Designing an antibody Fv against a tail assembly chaperone

A glycine just past the end of a helix marked this site on the tail assembly chaperone. With no side chain, it left its backbone open to the aromatic rings of the starting antibody.

Target: MSTQIEVTMRDGTTHTVEVINPDRVRWDRTAHRHKWPKFSEVPFWGMTFWAYAAMTRLGLYSDTWEQFSDVDCIDVYGEADDEATELDPTRPTAPLEP

Starting Fv: VH: QVQLVQSGAEVKKPGSSVKVSCKASGGSSELDFISWVRQAPGQGLEWMGWISIKEKVTNYAQKFQGRVIITADESSNTAYMELNSLKSEDTAVYYCAKLPQELNEDGFYIVLWFMDIWGQGTMVTVSS VL: DIVLTQTPLSLPVSLGDQASISCRSSQSLLYSYGNNRLHWYLQKPGQSPKLLIYKVSNRDSGVPDRFSGSGSGTDFTLKISRVEAEDLGVYFCSQALSPDSITFGAGTKLELK

The predicted pose of the binder on its target:
Amino acid sequence: MSTQIEVTMRDGTTHTVEVINPDRVRWDRTAHRHKWPKFSEVPFWGMTFWAYAAMTRLGLYSDTWEQFSDVDCIDVYGEADDEATELDPTRPTAPLEP
Amino acid sequence: QVQLVQSGAEVKKPGSSVKVSCKASGGSSELDFISWVRQAPGQGLEWMGWISIKEKVTNYAQKFQGRVIITADESSNTAYMELNSLKSEDTAVYYCAKLPQELNEDGFYIVLWFMDIWGQGTMVTVSS
Amino acid sequence: DIVLTQTPLSLPVSLGDQASISCRSSQSLLYSYGNNRLHWYLQKPGQSPKLLIYKVSNRDSGVPDRFSGSGSGTDFTLKISRVEAEDLGVYFCSQALSPDSITFGAGTKLELK
């Protein structure tokens, strides 16, 4: 599937999760409400948010977005053969603020 | 209020399989996460695994990996636990239980990994 | 797996007594600052287990305030300020630090002297 993200956690565990359309819509709604930049302008913020939405939906993560993005998630990486070329494989190490 | 109603008691021979059902009824909340726990007579509690009914994704305890199959039918709000290659040591009461979800400050429903509502239990006896 | 050790395994009491049950974990159950993934269940004779306290100190709906939980890291305590007959049964602590490994203590039987 072209929308998979590999998520690396602070404790060294990794998860490969499929991002589905509800996860993408959740970003759009949240970003609009908070007046966040477009996904294309903040790709690490966006990819980390997709990872959070997917992991919470799957029951694999049970804390806040702030805890996830600031502390627990240390890397996100998209598939190289992904049809969506806007994914950035660079590794975010700093917390995101809305 | 959600209630979990399990299928009736079963007597099985060693080497066979058992499939226990757990049907959710009542309440207006969507049921998504169901856990299975067993208790041998006079013994403590042993977690077997859980399933997301909506996502059909399972997590199994290491001890039961390869012998337990947890499935679900979203349309009927029913979860199933099948245990294969039964031994006399598998004689136990098998419980299903709901994992609650909580709306967090960010508007996400997160699952909490404890069991707030339990079924009545299903006695499975494996006799030689 | 994370091992939970409950003490005592049997706790004889008279009605009205204070009771205290210990649960010790082989690893820290602290997930984030102030958040420990330790829970308590009560199984009355002939019944299914029921949630009593979640996340160390939060009483489930309908649980009387004579029940209180405390602790952090590896050491946790359940207290009953005045034992009533309906409190008799087996108390289990449980941990769920991660979604793929849930474990229980061996139980503490609260029973009349």

Binder residues are labelled HC (heavy chain) or LC (light chain) and numbered sequentially along each chain, while unlabelled residues belong to the target. All structures and binding effects were computed, not measured. Each variant was compared with its parent, the best design up to that point.

The first variant was HC F108->Y / LC S32->Y. HC F108, in CDR-H3, lay against the helical residues R26, F49, Y52 and A53, and LC S32, in CDR-L1, touched Q67. The modelled interface deteriorated sharply, with no reliable pose. A buried hydroxyl or added bulk might have been responsible, but neither replacement could be singled out.

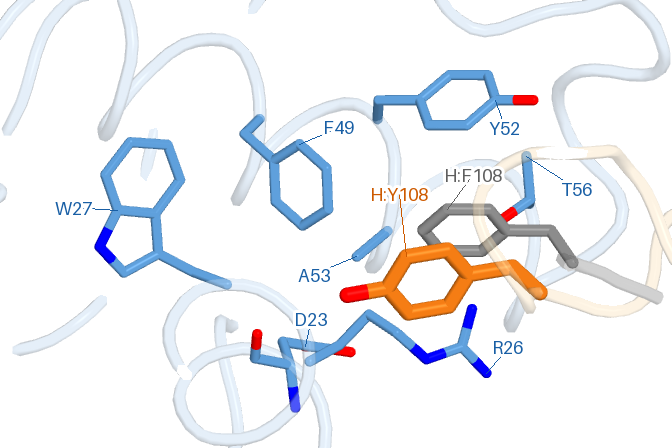
HC F108->Y overlaid on the parent pose near R26, F49, Y52 and A53, with the old side chain gray, the new one orange and the target blue. The close-ups each come from a single predicted structure, whose polar contacts are dashed; a bond that most other predictions lack is treated as absent in the text.

HC F108->I / HC W113->F changed the same phenylalanine and a CDR-H3 tryptophan that hydrogen-bonded to the G59 backbone and touched L60 and S62. It was predicted to bind worse. The isoleucine kept the old contacts and added T56, but HC F113 could not donate the hydrogen bond. HC D106 also lost its bond to W65 and sat near E66, a possible repulsion.

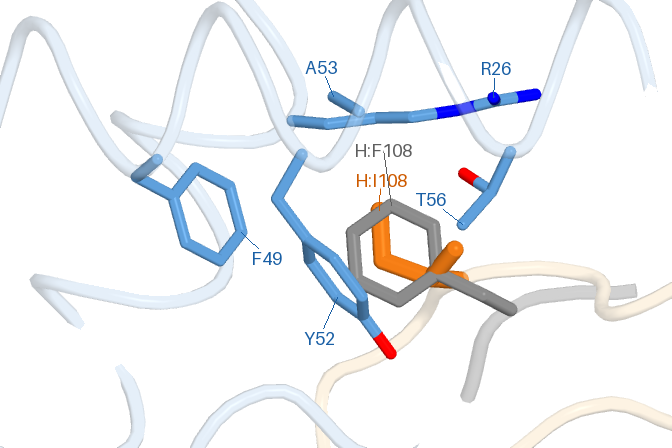
HC F108->I among R26, F49, Y52, A53 and T56.

HC D106->F / HC F108->I / HC W113->F / LC Y31->L repeated that pair with additions. In the parent, HC D106 bonded to the W65 backbone, while LC Y31 touched D63 and bonded to D72. The modelled interface improved, and this became the parent. HC F106 nestled against T30, H34, W36, F49 and W65, and LC L31 stayed on D63. A ring probably suited that aromatic patch better than a carboxylate, although the leucine may share the credit.

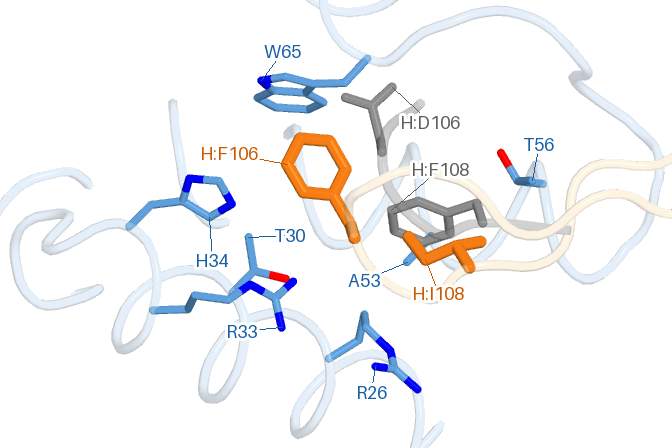
HC D106->F and HC F108->I with R26, T30, H34, T56 and W65.

In HC G107->A / LC S32->K, both original residues made backbone hydrogen bonds, to R26 and Q67 respectively. Predicted binding was essentially unchanged, and the parent stayed. The alanine only grazed R26, while the lysine kept its bond and reached V71, perhaps an even trade.

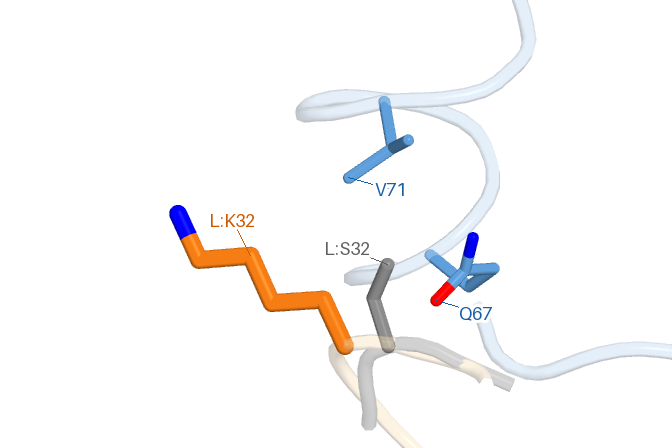
LC S32->K beside Q67 and V71.

HC G107->F / LC S32->G revisited those backbone-bonded positions and was predicted to destabilize the complex. The phenylalanine reached R33, but neighboring HC F106 lost its bond to R26, and the glycine all but released Q67. The ring may have disturbed the loop tip.

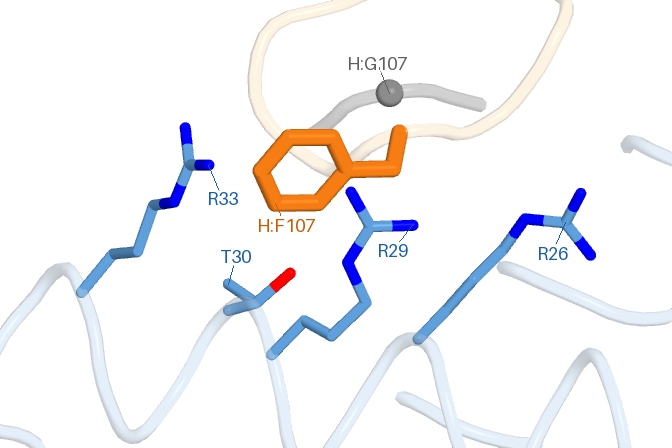
HC G107->F near R26, R29, T30 and R33.

Next came HC W50->Y / HC G107->S / LC L31->I / LC R37->N. HC W50, in CDR-H2, covered G59, HC G107 bonded to R26, and LC L31 touched D63. LC R37 hydrogen-bonded to S62 and formed a salt bridge with D63. This variant was predicted to bind far worse and gave no dependable pose. Losing the arginine was one plausible cause among several.

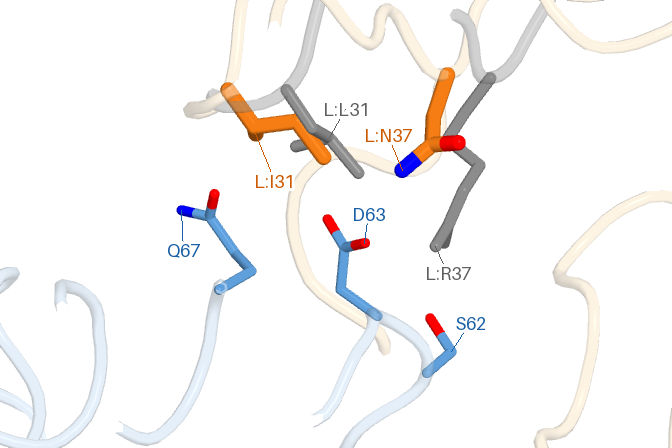
LC R37->N and LC L31->I near S62, D63 and Q67.

HC F106->W / HC G107->Y enlarged both the ring on the aromatic patch and the glycine at R26. The modelled interface deteriorated. The tryptophan covered the same patch, its backbone bond moving from R26 to T30, and the tyrosine added R29, T30 and R33. These contacts did not explain the loss, though the loop may have been strained.

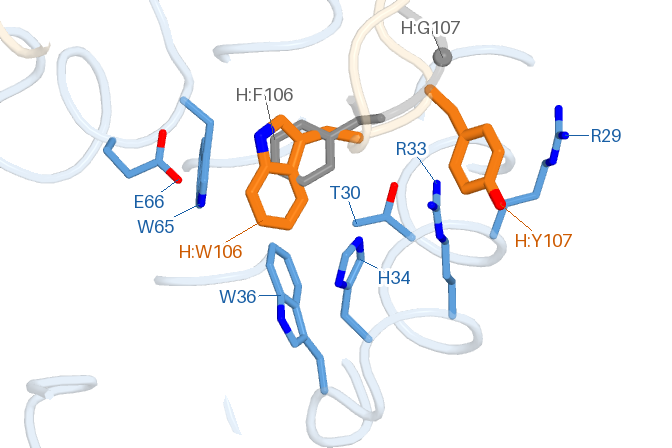
HC F106->W and HC G107->Y with R29, T30, R33, H34, W36 and W65.

HC G107->K / LC L31->A / LC S32->L / LC P99->H replaced residues contacting R26, D63, Q67 and, from CDR-L3, L60. Worse binding was predicted. The histidine bonded to the L60 backbone and the leucine reached V71, but the alanine scarcely met D63 and the lysine approached R33. Charge repulsion and thinner packing may have outweighed the gains.

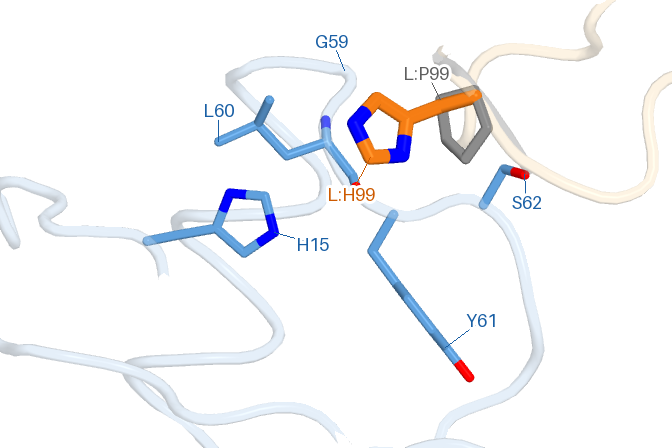
LC P99->H near G59, L60, Y61 and S62.

LC S32->G / LC R37->M altered the serine bonded to Q67 and the arginine holding S62 and D63. The pair was predicted to destabilize the complex. Methionine made no lasting contact, the Q67 bond disappeared, and CDR-H3 lost its packing on T56. This polar loop seemed to need hydrogen-bonding partners.

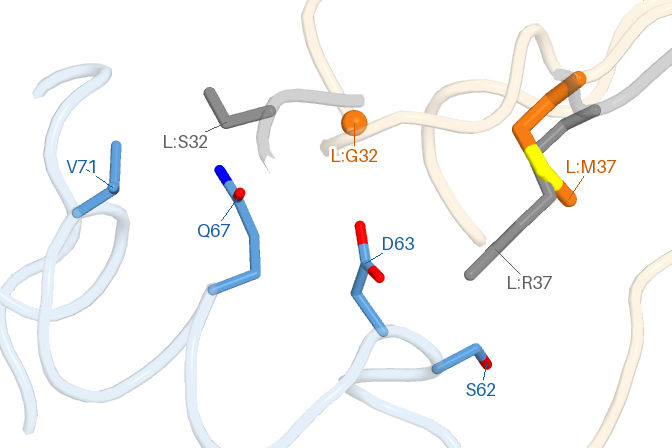
LC R37->M and LC S32->G near S62, D63 and Q67.

HC E55->Y / LC Y33->N replaced a CDR-H2 glutamate that touched L58 and paired with R57, and a CDR-L1 tyrosine spread across E66, Q67 and D70. The variant was predicted to bind better and was carried forward. HC Y55 lay on R57 and L58, LC N33 met T64, and HC V57 gained L58 and L60. Nonpolar packing at the helix end may have repaid the lost salt bridges, including that of LC R37 to D63.

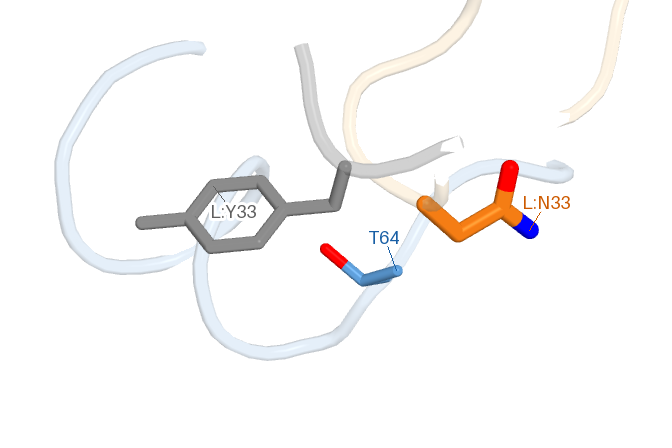
LC Y33->N beside T64, with the old binder overlaid on the new pose.

In the new parent, HC F33 of CDR-H1 covered L58 and G59, HC Y55 and HC V57 also met L58, and LC P99 brushed G59 through S62. With HC F33->Y / HC Y55->A / HC V57->I / LC P99->F, the modelled interface deteriorated markedly. HC Y33 bonded to the R57 backbone and LC F99 reached H15 and L60, but L58 was left nearly bare, a likely cost.

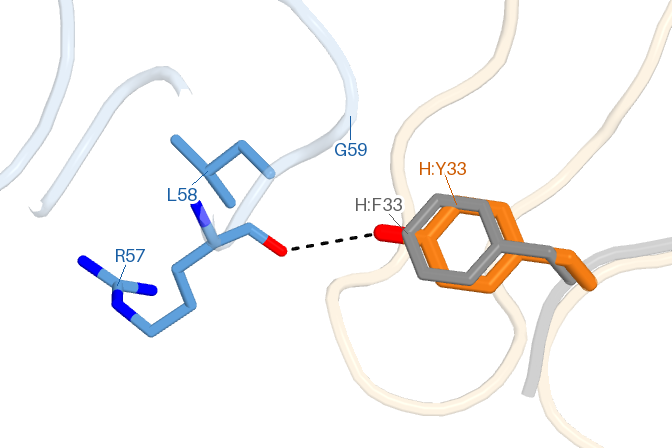
HC F33->Y near R57, L58 and G59.

HC I110->V / LC D60->F trimmed a CDR-H3 residue resting on T56 and S62 and replaced a CDR-L2 aspartate with no steady target contact. This was predicted to stabilize the complex, and it became the parent. The valine kept the same partners and the phenylalanine found none, so the contacts left the gain unexplained.

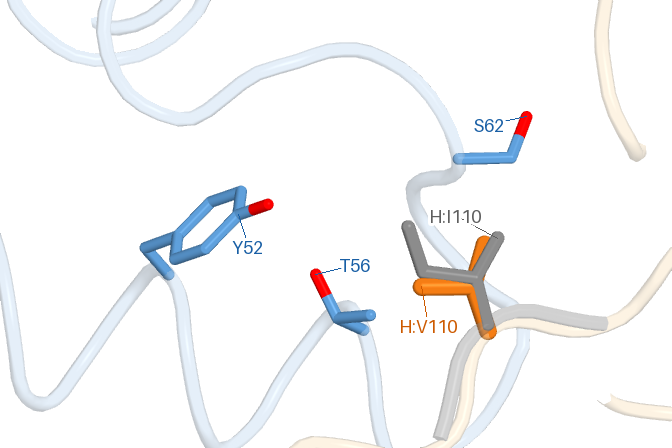
HC I110->V with Y52, T56 and S62.

HC G107->S / LC L31->V involved a glycine now only skimming R26 and the leucine on D63. The modelled interface held about level, and the parent was kept. The serine restored the backbone bond to R26 while the valine drew away from D63, changes that may have cancelled.

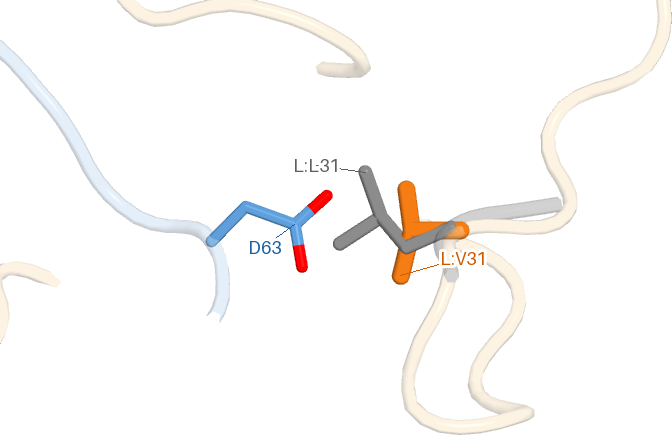
LC L31->V beside D63.

HC N104->S / HC Y109->F / HC F113->K / LC P99->R followed. HC N104 bonded to Y52, HC Y109 grazed T56 and R57, HC F113 lay on G59 and S62, and LC P99 touched L60 and Y61. Predicted binding was much worse. The pose shifted, with the lysine pairing with D63 and the arginine with D11. The Y52 bond vanished and HC F33 and HC W50 left G59, suggesting that salt bridges could not replace the aromatic cover.

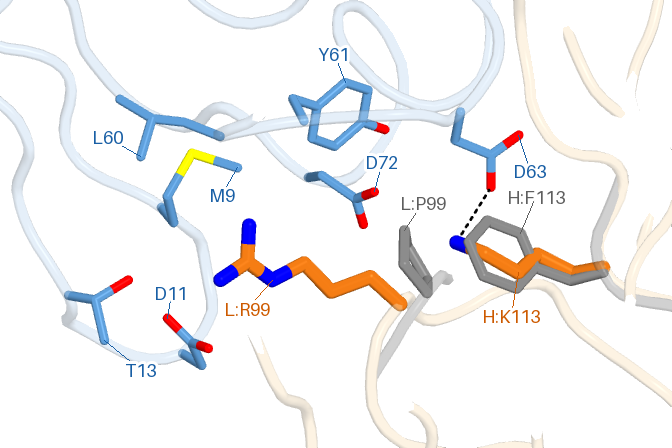
LC P99->R and HC F113->K near D11, Y61, D63 and D72, with the old binder overlaid on the new pose.

HC E105->R / HC F106->Y changed a glutamate close to the like-charged E66 and the ring against T30, F49, Y52 and W65. The variant was predicted to bind worse. Both new side chains engaged E66, by salt bridge and hydrogen bond, but the tyrosine lost Y52 and the backbone bond to R26. The hydroxyl may have drawn the ring from its seat.

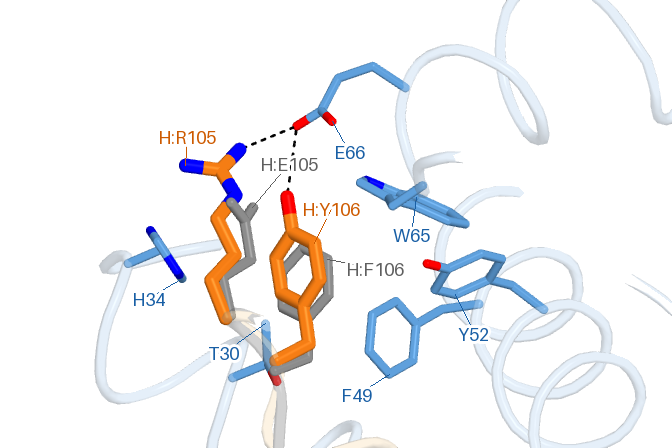
HC F106->Y and HC E105->R with T30, F49, Y52, W65 and E66.

HC F33->S / LC S32->Y removed the ring over L58 and G59 and a serine that now bonded to D63 and T64. Severe destabilization of the complex was predicted. HC S33 made no stable contact, HC F113 slipped off G59, and the tyrosine met Q67 and V71 without the serine's bonds. Either replacement could have done the damage.

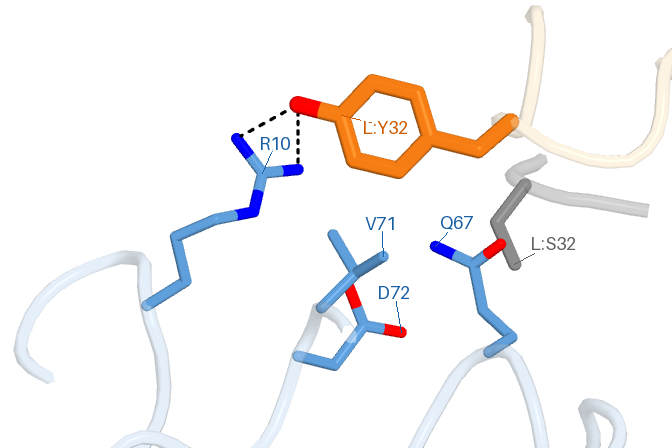
LC S32->Y near Q67 and V71, with the old binder overlaid on the new pose.

The best design was therefore the HC I110->V / LC D60->F variant, which had inherited HC E55->Y / HC D106->F / HC F108->I / HC W113->F / LC Y31->L / LC Y33->N. It was predicted to bind far better than the starting Fv, with a confidently modelled interface.

Final Fv: VH: QVQLVQSGAEVKKPGSSVKVSCKASGGSSELDFISWVRQAPGQGLEWMGWISIKYKVTNYAQKFQGRVIITADESSNTAYMELNSLKSEDTAVYYCAKLPQELNEFGIYVVLFFMDIWGQGTMVTVSS VL: DIVLTQTPLSLPVSLGDQASISCRSSQSLLLSNGNNRLHWYLQKPGQSPKLLIYKVSNRFSGVPDRFSGSGSGTDFTLKISRVEAEDLGVYFCSQALSPDSITFGAGTKLELK

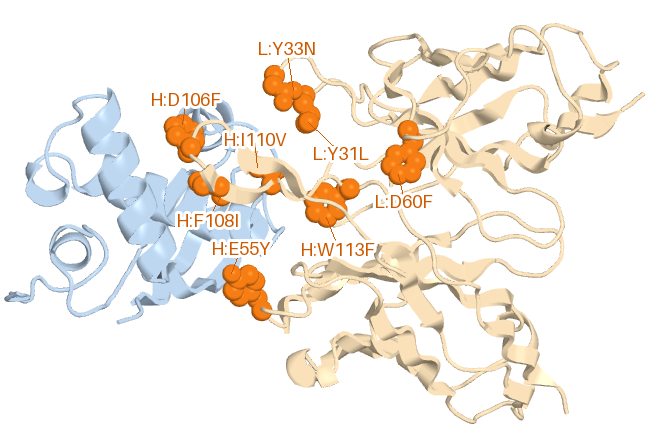
The final complex, with the target pale blue, the binder pale orange and side chains that differ from the start as orange spheres.

Although no replacement was tested alone, the predictions favored a largely nonpolar heavy-chain surface. HC F33, HC W50, HC Y55, HC V57 and HC F113 covered the helix end from R57 to L60. Phenylalanine at HC 106 suited the patch around F49 and W65, with branched aliphatic residues at HC 108 and HC 110 against T56, and HC N104 bonding to Y52. For the loop from S62 to T64, they favored the polar LC S32, LC N33 and LC R37 beside LC L31.

They disfavored combinations that put large residues at HC 107, tryptophan or tyrosine at HC 106, or tyrosine or glycine at LC 32, and those that replaced HC F33, LC R37 or LC P99. New salt bridges did not make up for lost packing in the models.